# Designing a minibinder for a bacterial DUF1801 domain-containing protein

Target sequence: MEATTDLTLIFNHLRSLMKPYETGSVKARVDEEKRYDLWSEKKVVIEGRKRNDVYFAGLVIQRNYLGFYYMPVYVDEDLKAVFKPELLKLLKGKSCFHVKKMDDQLSEQISDALRSGYDLYLERGWI

Starting binder sequence: SREEFRRLVQRMAAQASREIEEAEDDEEKIDALNFLLFQLRQLLSSATAADDEEEAERDFRSAMADVARENPYFLEVRLRALAQ

In silico complex, binder last:
Amino acid sequence: MEATTDLTLIFNHLRSLMKPYETGSVKARVDEEKRYDLWSEKKVVIEGRKRNDVYFAGLVIQRNYLGFYYMPVYVDEDLKAVFKPELLKLLKGKSCFHVKKMDDQLSEQISDALRSGYDLYLERGWI
Amino acid sequence: SREEFRRLVQRMAAQASREIEEAEDDEEKIDALNFLLFQLRQLLSSATAADDEEEAERDFRSAMADVARENPYFLEVRLRALAQ
């Protein structure tokens, strides 16, 4: 893709990377112009508590950045070890990557992260 | 009760949403408040998935304690939501 700093183009691109994960128990509970959220709608037990769903990842257009919320890194910090520096440095706080620019390198790194997070959720029985 | 938990979560979510709108360019605060909204959804999910009211209360209380430790805005949002 051509490099861009347009938050709407970044949003649409990342949503296109996430859309293939809308299968099985994973649903897009929000799919709007500025917000997109993927939840697994599976009954699970996490830390001894029953749940009817598990949040996976989401996108929120903010004023100055695209917020990419990626829950796998929150539930397993060891995933940080597989991130390339360009993606890892965007992580602000526990689970939100601040995306201000998109190019093929970052797109590939986010694609790899999405696959790794999905595989983690599968291993845990959350998907 | 589960109804009381649902009402508290709804009031806190409304309060957090207002604080996001008022935060201007405080990106760290906006991130923490958006994350709080997800945590609140998960709290309610545990309470509604519980087999009975005793389990729901234990799970809700335990999960709230976890969120209070993990999210710097939990306590202030709760206090402000209850003051409404």

All structures and outcomes here are computed predictions, and none has been confirmed by experiment.

## The middle of binder helix 2

Q: How would Arg41Gln in the binder change the interaction with the target?

A: It is predicted to strengthen it. Arg41 rests against target Trp39 and forms a salt bridge with Asp53, but its positive charge lies close to the target's Arg29. Glutamine keeps the Trp39 contact and hydrogen bonds to Arg29. Turning a repulsion into a hydrogen bond seems to be worth more than the lost salt bridge. Arg41Gln enters the working design.

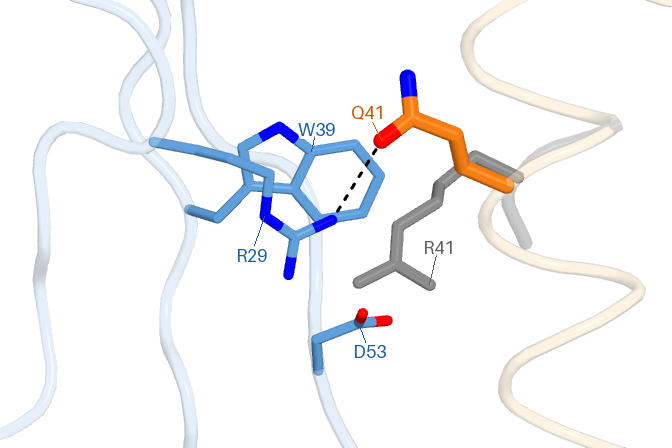
Arg41Gln beside target Arg29, Trp39 and Asp53, with the old side chain in gray, the new one in orange and target residues in blue. The close-ups each come from a single predicted structure, whose polar contacts are dashed; some don't hold up in repeat predictions, and the text doesn't count them.

Q: What does Asn34Arg do to the binder's recognition of the target?

A: Predicted recognition suffers. Asn34 lies against target Tyr69. Arginine keeps that contact and reaches Val60, but brings a positive charge near the target's Arg35. Elsewhere, binder Phe35 and Ser46 gain contacts, while Gln41 loses its bond to target Arg29. The repulsion and the lost bond probably outweigh the gains, and Asn34 stays.

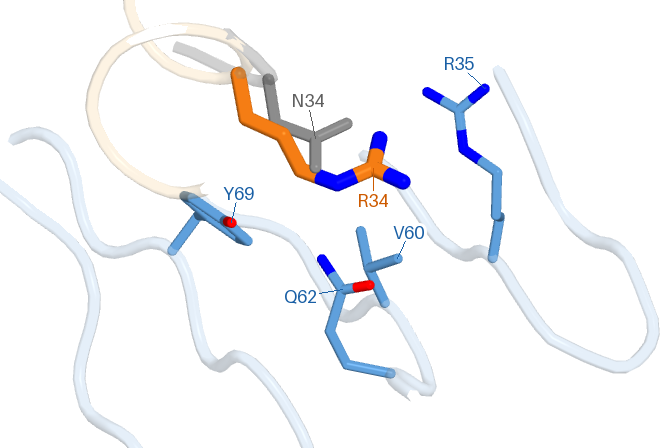
Asn34Arg with target Arg35, Val60, Gln62 and Tyr69.

Q: Where does Gln41Ile belong: stronger binder, weaker binder or no change?

A: A much weaker binder, by prediction. Isoleucine still touches target Trp39 but cannot hydrogen bond to Arg29. With the target's charged Arg29 and Asp53 nearby, this position appears to need a polar tip as well as packing. Gln41 stays.

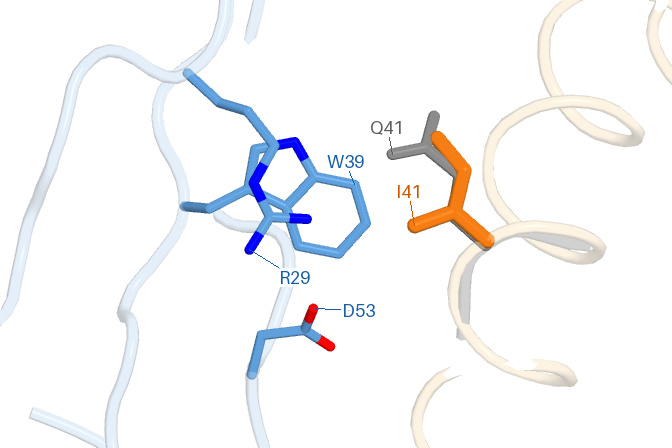
Gln41Ile with target Arg29, Trp39 and Asp53.

## Around the target's basic strand and Tyr74

Q: How would Asp66Tyr, in binder helix 3, change the interaction?

A: It is expected to weaken it. Asp66 pairs with target Arg49, although it also sits near the like-charged Glu47. Tyrosine trades these for a hydrogen bond to target Tyr74. Binder Asp31 gains a bond to target Tyr69, but binder Gln41 and Ala63 lose their contacts with Arg29 and Arg49, respectively. The contacts do not show which loss matters. Asp66 is kept.

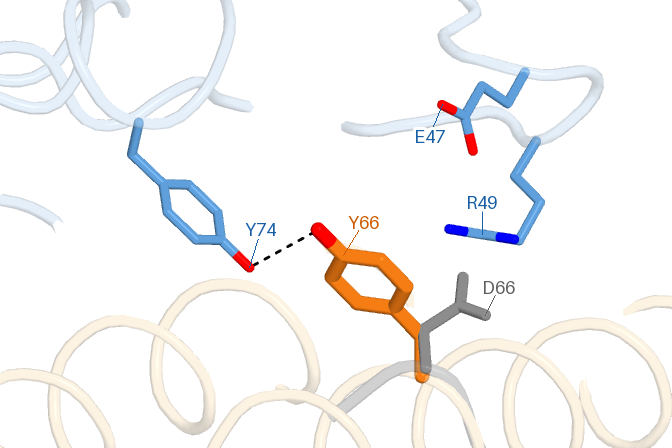
Asp66Tyr with target Glu47, Arg49 and Tyr74.

Q: Can you help me understand how Ser46Ile, in binder helix 2, affects recognition?

A: Recognition is predicted to improve. The small serine hardly reaches the target's Arg49, Lys50 and Arg51, whereas isoleucine settles against Arg51. Arginine has a hydrocarbon stem beneath its charged tip, so a nonpolar neighbour can plausibly suit it. Farther away, binder Asp25 gains packing against target Arg63, and binder Asp31 a hydrogen bond to target Tyr69. Ser46Ile joins Arg41Gln in the working design.

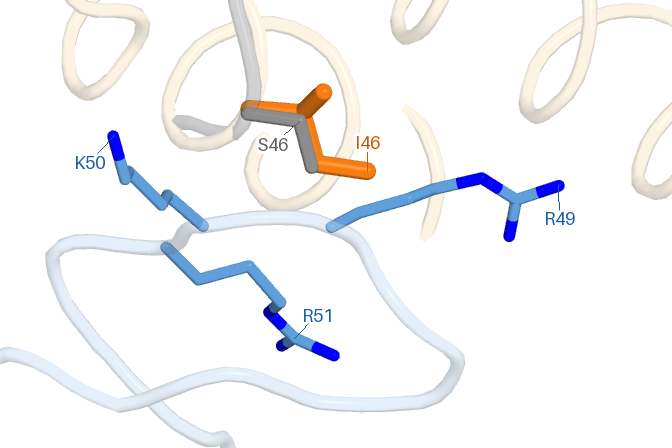
Ser46Ile with target Arg49, Lys50 and Arg51.

Q: Does Asp51Glu, in the loop after binder helix 2, give a stronger binder, a weaker one or no change?

A: Essentially no change is predicted. Both acids form a salt bridge with target Lys50. The longer glutamate also lies along that lysine, while binder Asp25 and Phe38 lose some packing elsewhere. Either length seems to serve for this charge pair, and the working design keeps Asp51.

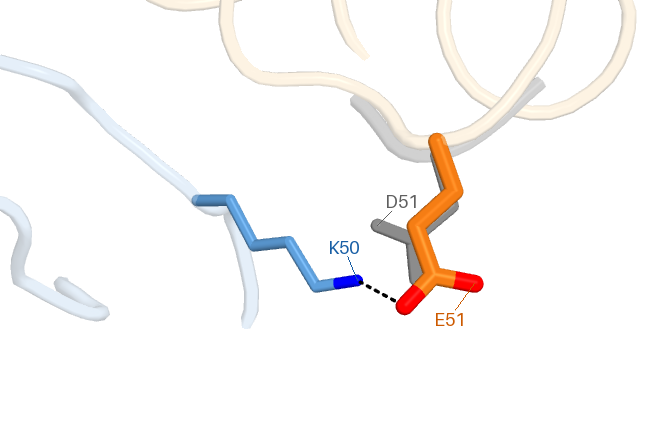
Asp51Glu with target Lys50.

Q: What would Glu70Arg, in binder helix 3, do to the interaction?

A: It is predicted to weaken it greatly. Glu70 hydrogen bonds to target Tyr74. The arginine variant cannot be placed reliably on the target, so its contacts are unknown. Repulsion from the target's nearby Lys94 is one possible cause. Glu70 stays.

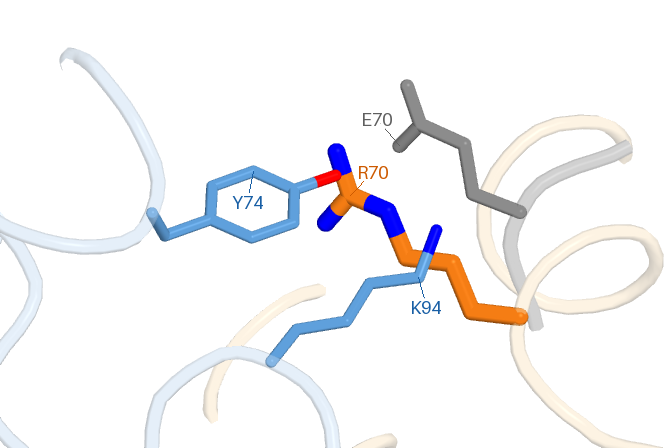
Glu70Arg laid onto the working design's pose, with target Tyr74 and Lys94.

Q: How well does the binder recognise the target after Ile46Leu?

A: Less well, in the prediction. Leucine touches target Arg49 as well as Arg51, and binder Glu27 gains a hydrogen bond to target His98, but binder Ala63 loses its contact with Arg49. The two side chains are equal in size and differ in branching, which suggests that shape matters here. Ile46 is kept.

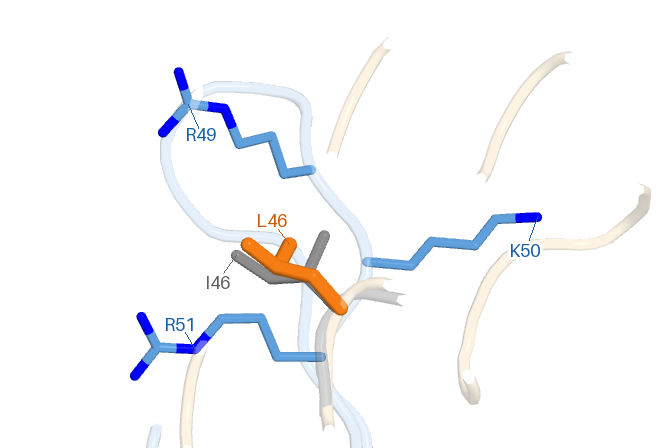
Ile46Leu with target Arg49, Lys50 and Arg51.

## The two ends of binder helix 2

Q: Which bin fits Asp25Asn, in the loop before binder helix 2: stronger, weaker or unchanged?

A: Predicted binding is far weaker. Asp25 lies against target Arg63 and forms a salt bridge with it. Asparagine has a similar shape without the charge, but the variant yields no trustworthy bound structure, so the drop cannot be pinned on that salt bridge. Asp25 stays.

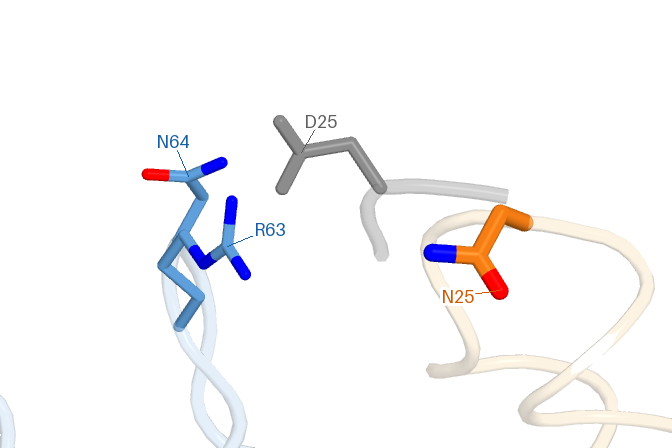
Asp25Asn laid onto the working design's pose, with target Arg63 and Asn64.

Q: How would Ala49Asn, at the far end of binder helix 2, alter the interaction?

A: It is expected to weaken it sharply. The alanine methyl group tucks against target Lys50 and Arg51. A larger, polar side chain may not fit there, although the modelled complex is too uncertain to show this. Ala49 is retained.

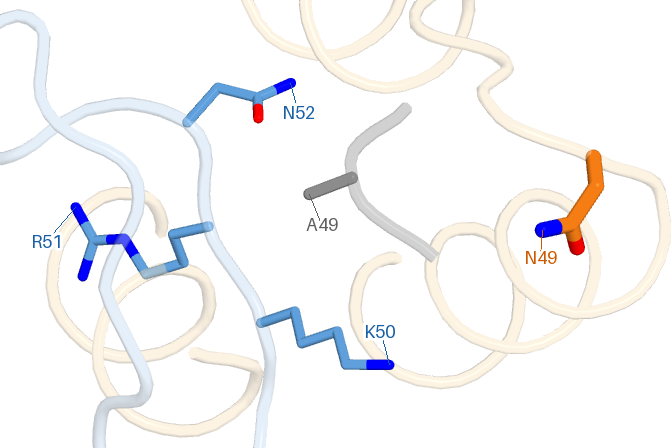
Ala49Asn laid onto the working design's pose, with target Lys50, Arg51 and Asn52.

Q: What effect does Asp25Gln in the binder have on recognition?

A: Predicted recognition looks essentially the same. Glutamine loses the salt bridge to target Arg63 but still rests against that residue. A negative charge therefore seems dispensable here, and its loss alone cannot explain the asparagine result. The working design keeps Asp25.

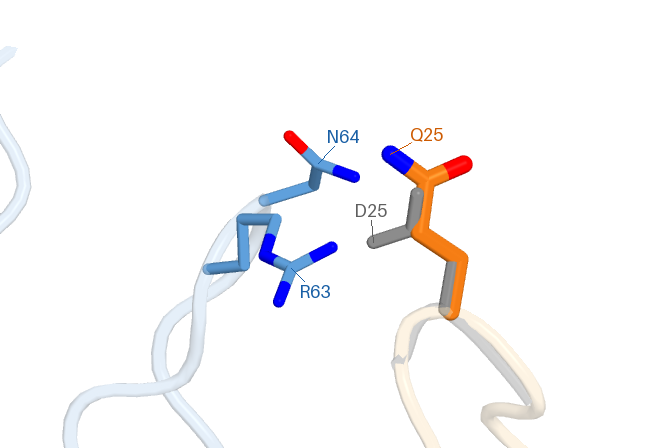
Asp25Gln with target Arg63 and Asn64.

## The target's aromatic surface and its surroundings

Q: Would you sort Phe38Ile, in binder helix 2, as stronger, weaker or unchanged?

A: A stronger binder, by prediction. Phe38 contacts target Asp37, Tyr55 and Tyr69. Isoleucine keeps both tyrosines and meets Trp39 in place of Asp37. Binder Phe35 now reaches target Tyr69 and binder Ile46 reaches target Arg49, while the bond from binder Asp31 to Tyr69 becomes a backbone one. The smaller, branched side chain may let the helix seat more snugly on the aromatic surface. Phe38Ile is carried forward.

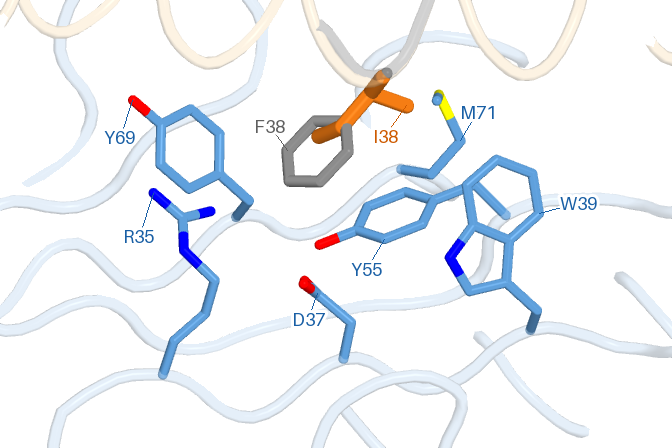
Phe38Ile with target Arg35, Asp37, Trp39, Tyr55, Tyr69 and Met71.

Q: How would Asp66Trp in the binder change the interaction?

A: It likely would not change it, according to the prediction. Tryptophan only grazes target Tyr74, giving up both the salt bridge to Arg49 and the repulsion from Glu47. Binder Glu70 gains a salt bridge with target Lys94. These effects may cancel, so the Arg49 pairing does not look essential. Asp66 stays.

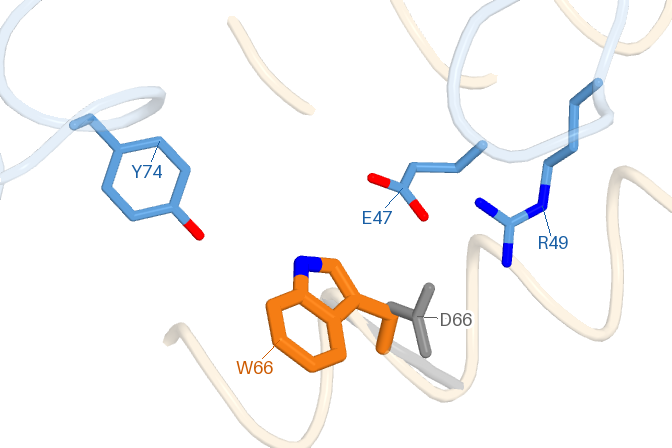
Asp66Trp with target Glu47, Arg49 and Tyr74.

Q: Could you explain what Asp31Ser, early in binder helix 2, does to recognition?

A: Modelled recognition stays about the same. Serine loses the hydrogen bond to target Tyr65 but preserves the bond to His98, the backbone bond to Tyr69 and the packing against Cys96 and His98. Binder Glu27 exchanges its His98 contact for a salt bridge with target Lys100. A small polar residue appears to do most of the job, and Asp31 remains.

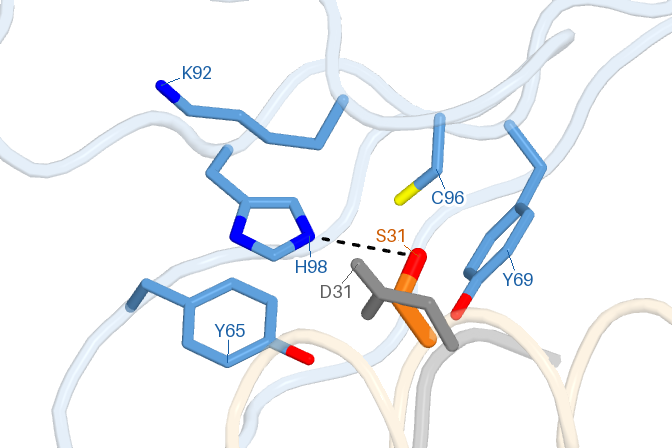
Asp31Ser with target Tyr65, Tyr69, Lys92, Cys96 and His98.

Q: Is the binder stronger, weaker or unchanged with Ala49Gly?

A: About unchanged, as computed. Glycine makes only glancing contact with target Lys50, Arg51 and Asn52. Meanwhile, binder Ser45 gains a hydrogen bond to the backbone of target Asp53, and binder Asp51 gains packing against Lys50. Taken with the asparagine variant, this suggests that smallness matters more than the methyl contact itself. Ala49 is kept.

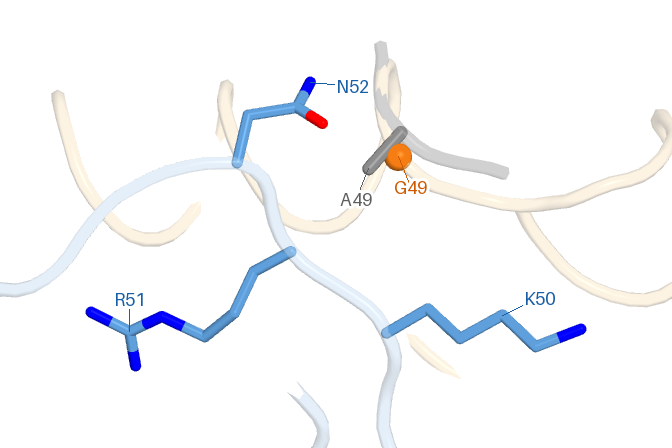
Ala49Gly with target Lys50, Arg51 and Asn52.

Q: What would Glu70Leu in the binder do to the interaction?

A: It is predicted to make little difference. Leucine loses the hydrogen bond to target Tyr74 and merely brushes Tyr74 and Lys94. That bond thus seems optional, which points to the positive charge or greater length as the trouble with arginine. Glu70 stays.

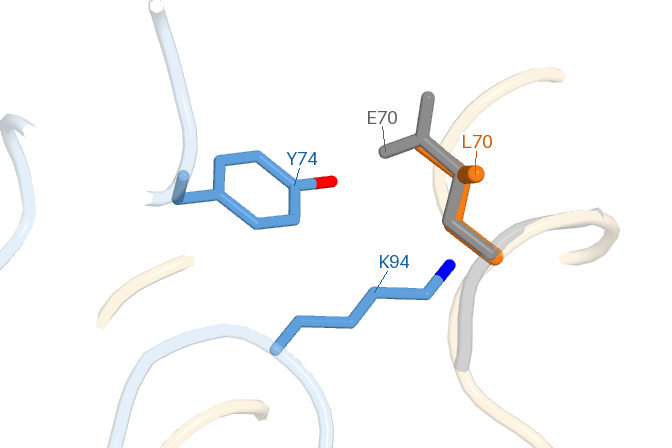
Glu70Leu with target Tyr74 and Lys94.

## The whole interface

The best design carries Phe38Ile + Arg41Gln + Ser46Ile. It is predicted to bind far better than the starting design, and its interface is modelled with confidence.

Final binder sequence: SREEFRRLVQRMAAQASREIEEAEDDEEKIDALNFLLIQLQQLLSIATAADDEEEAERDFRSAMADVARENPYFLEVRLRALAQ

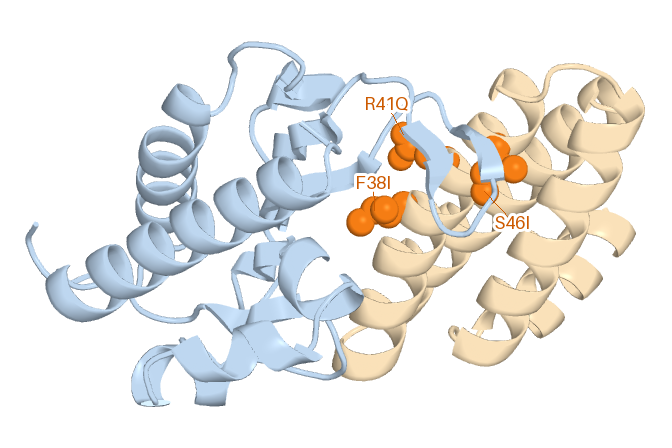
The final complex, with the target in pale blue, the binder in pale orange and the side chains of Phe38Ile + Arg41Gln + Ser46Ile as orange spheres.

The predictions favor an interface carried mainly by binder helix 2. Isoleucine suits position 38, against target Trp39, Tyr55 and Tyr69, with binder Phe35 covering the neighbouring Tyr69, Met71 and Tyr74. Position 41 does best with a neutral, polar glutamine that can bond to target Arg29. At position 46, beside target Arg49 and Arg51, isoleucine is preferred to both serine and leucine, and position 49 favors a residue as small as alanine or glycine.

The binder's acidic positions allow more choice. Gln25, Ser31, Glu51, Trp66 and Leu70 are each tolerated singly, though none brings a predicted gain. That tolerance is selective, since Asn25 and Tyr66 are disfavored for reasons the contacts leave unclear. The predictions also argue against isoleucine at binder position 41, asparagine at 49, and arginine at 34, 41 or 70, where the target already has a positive charge close by.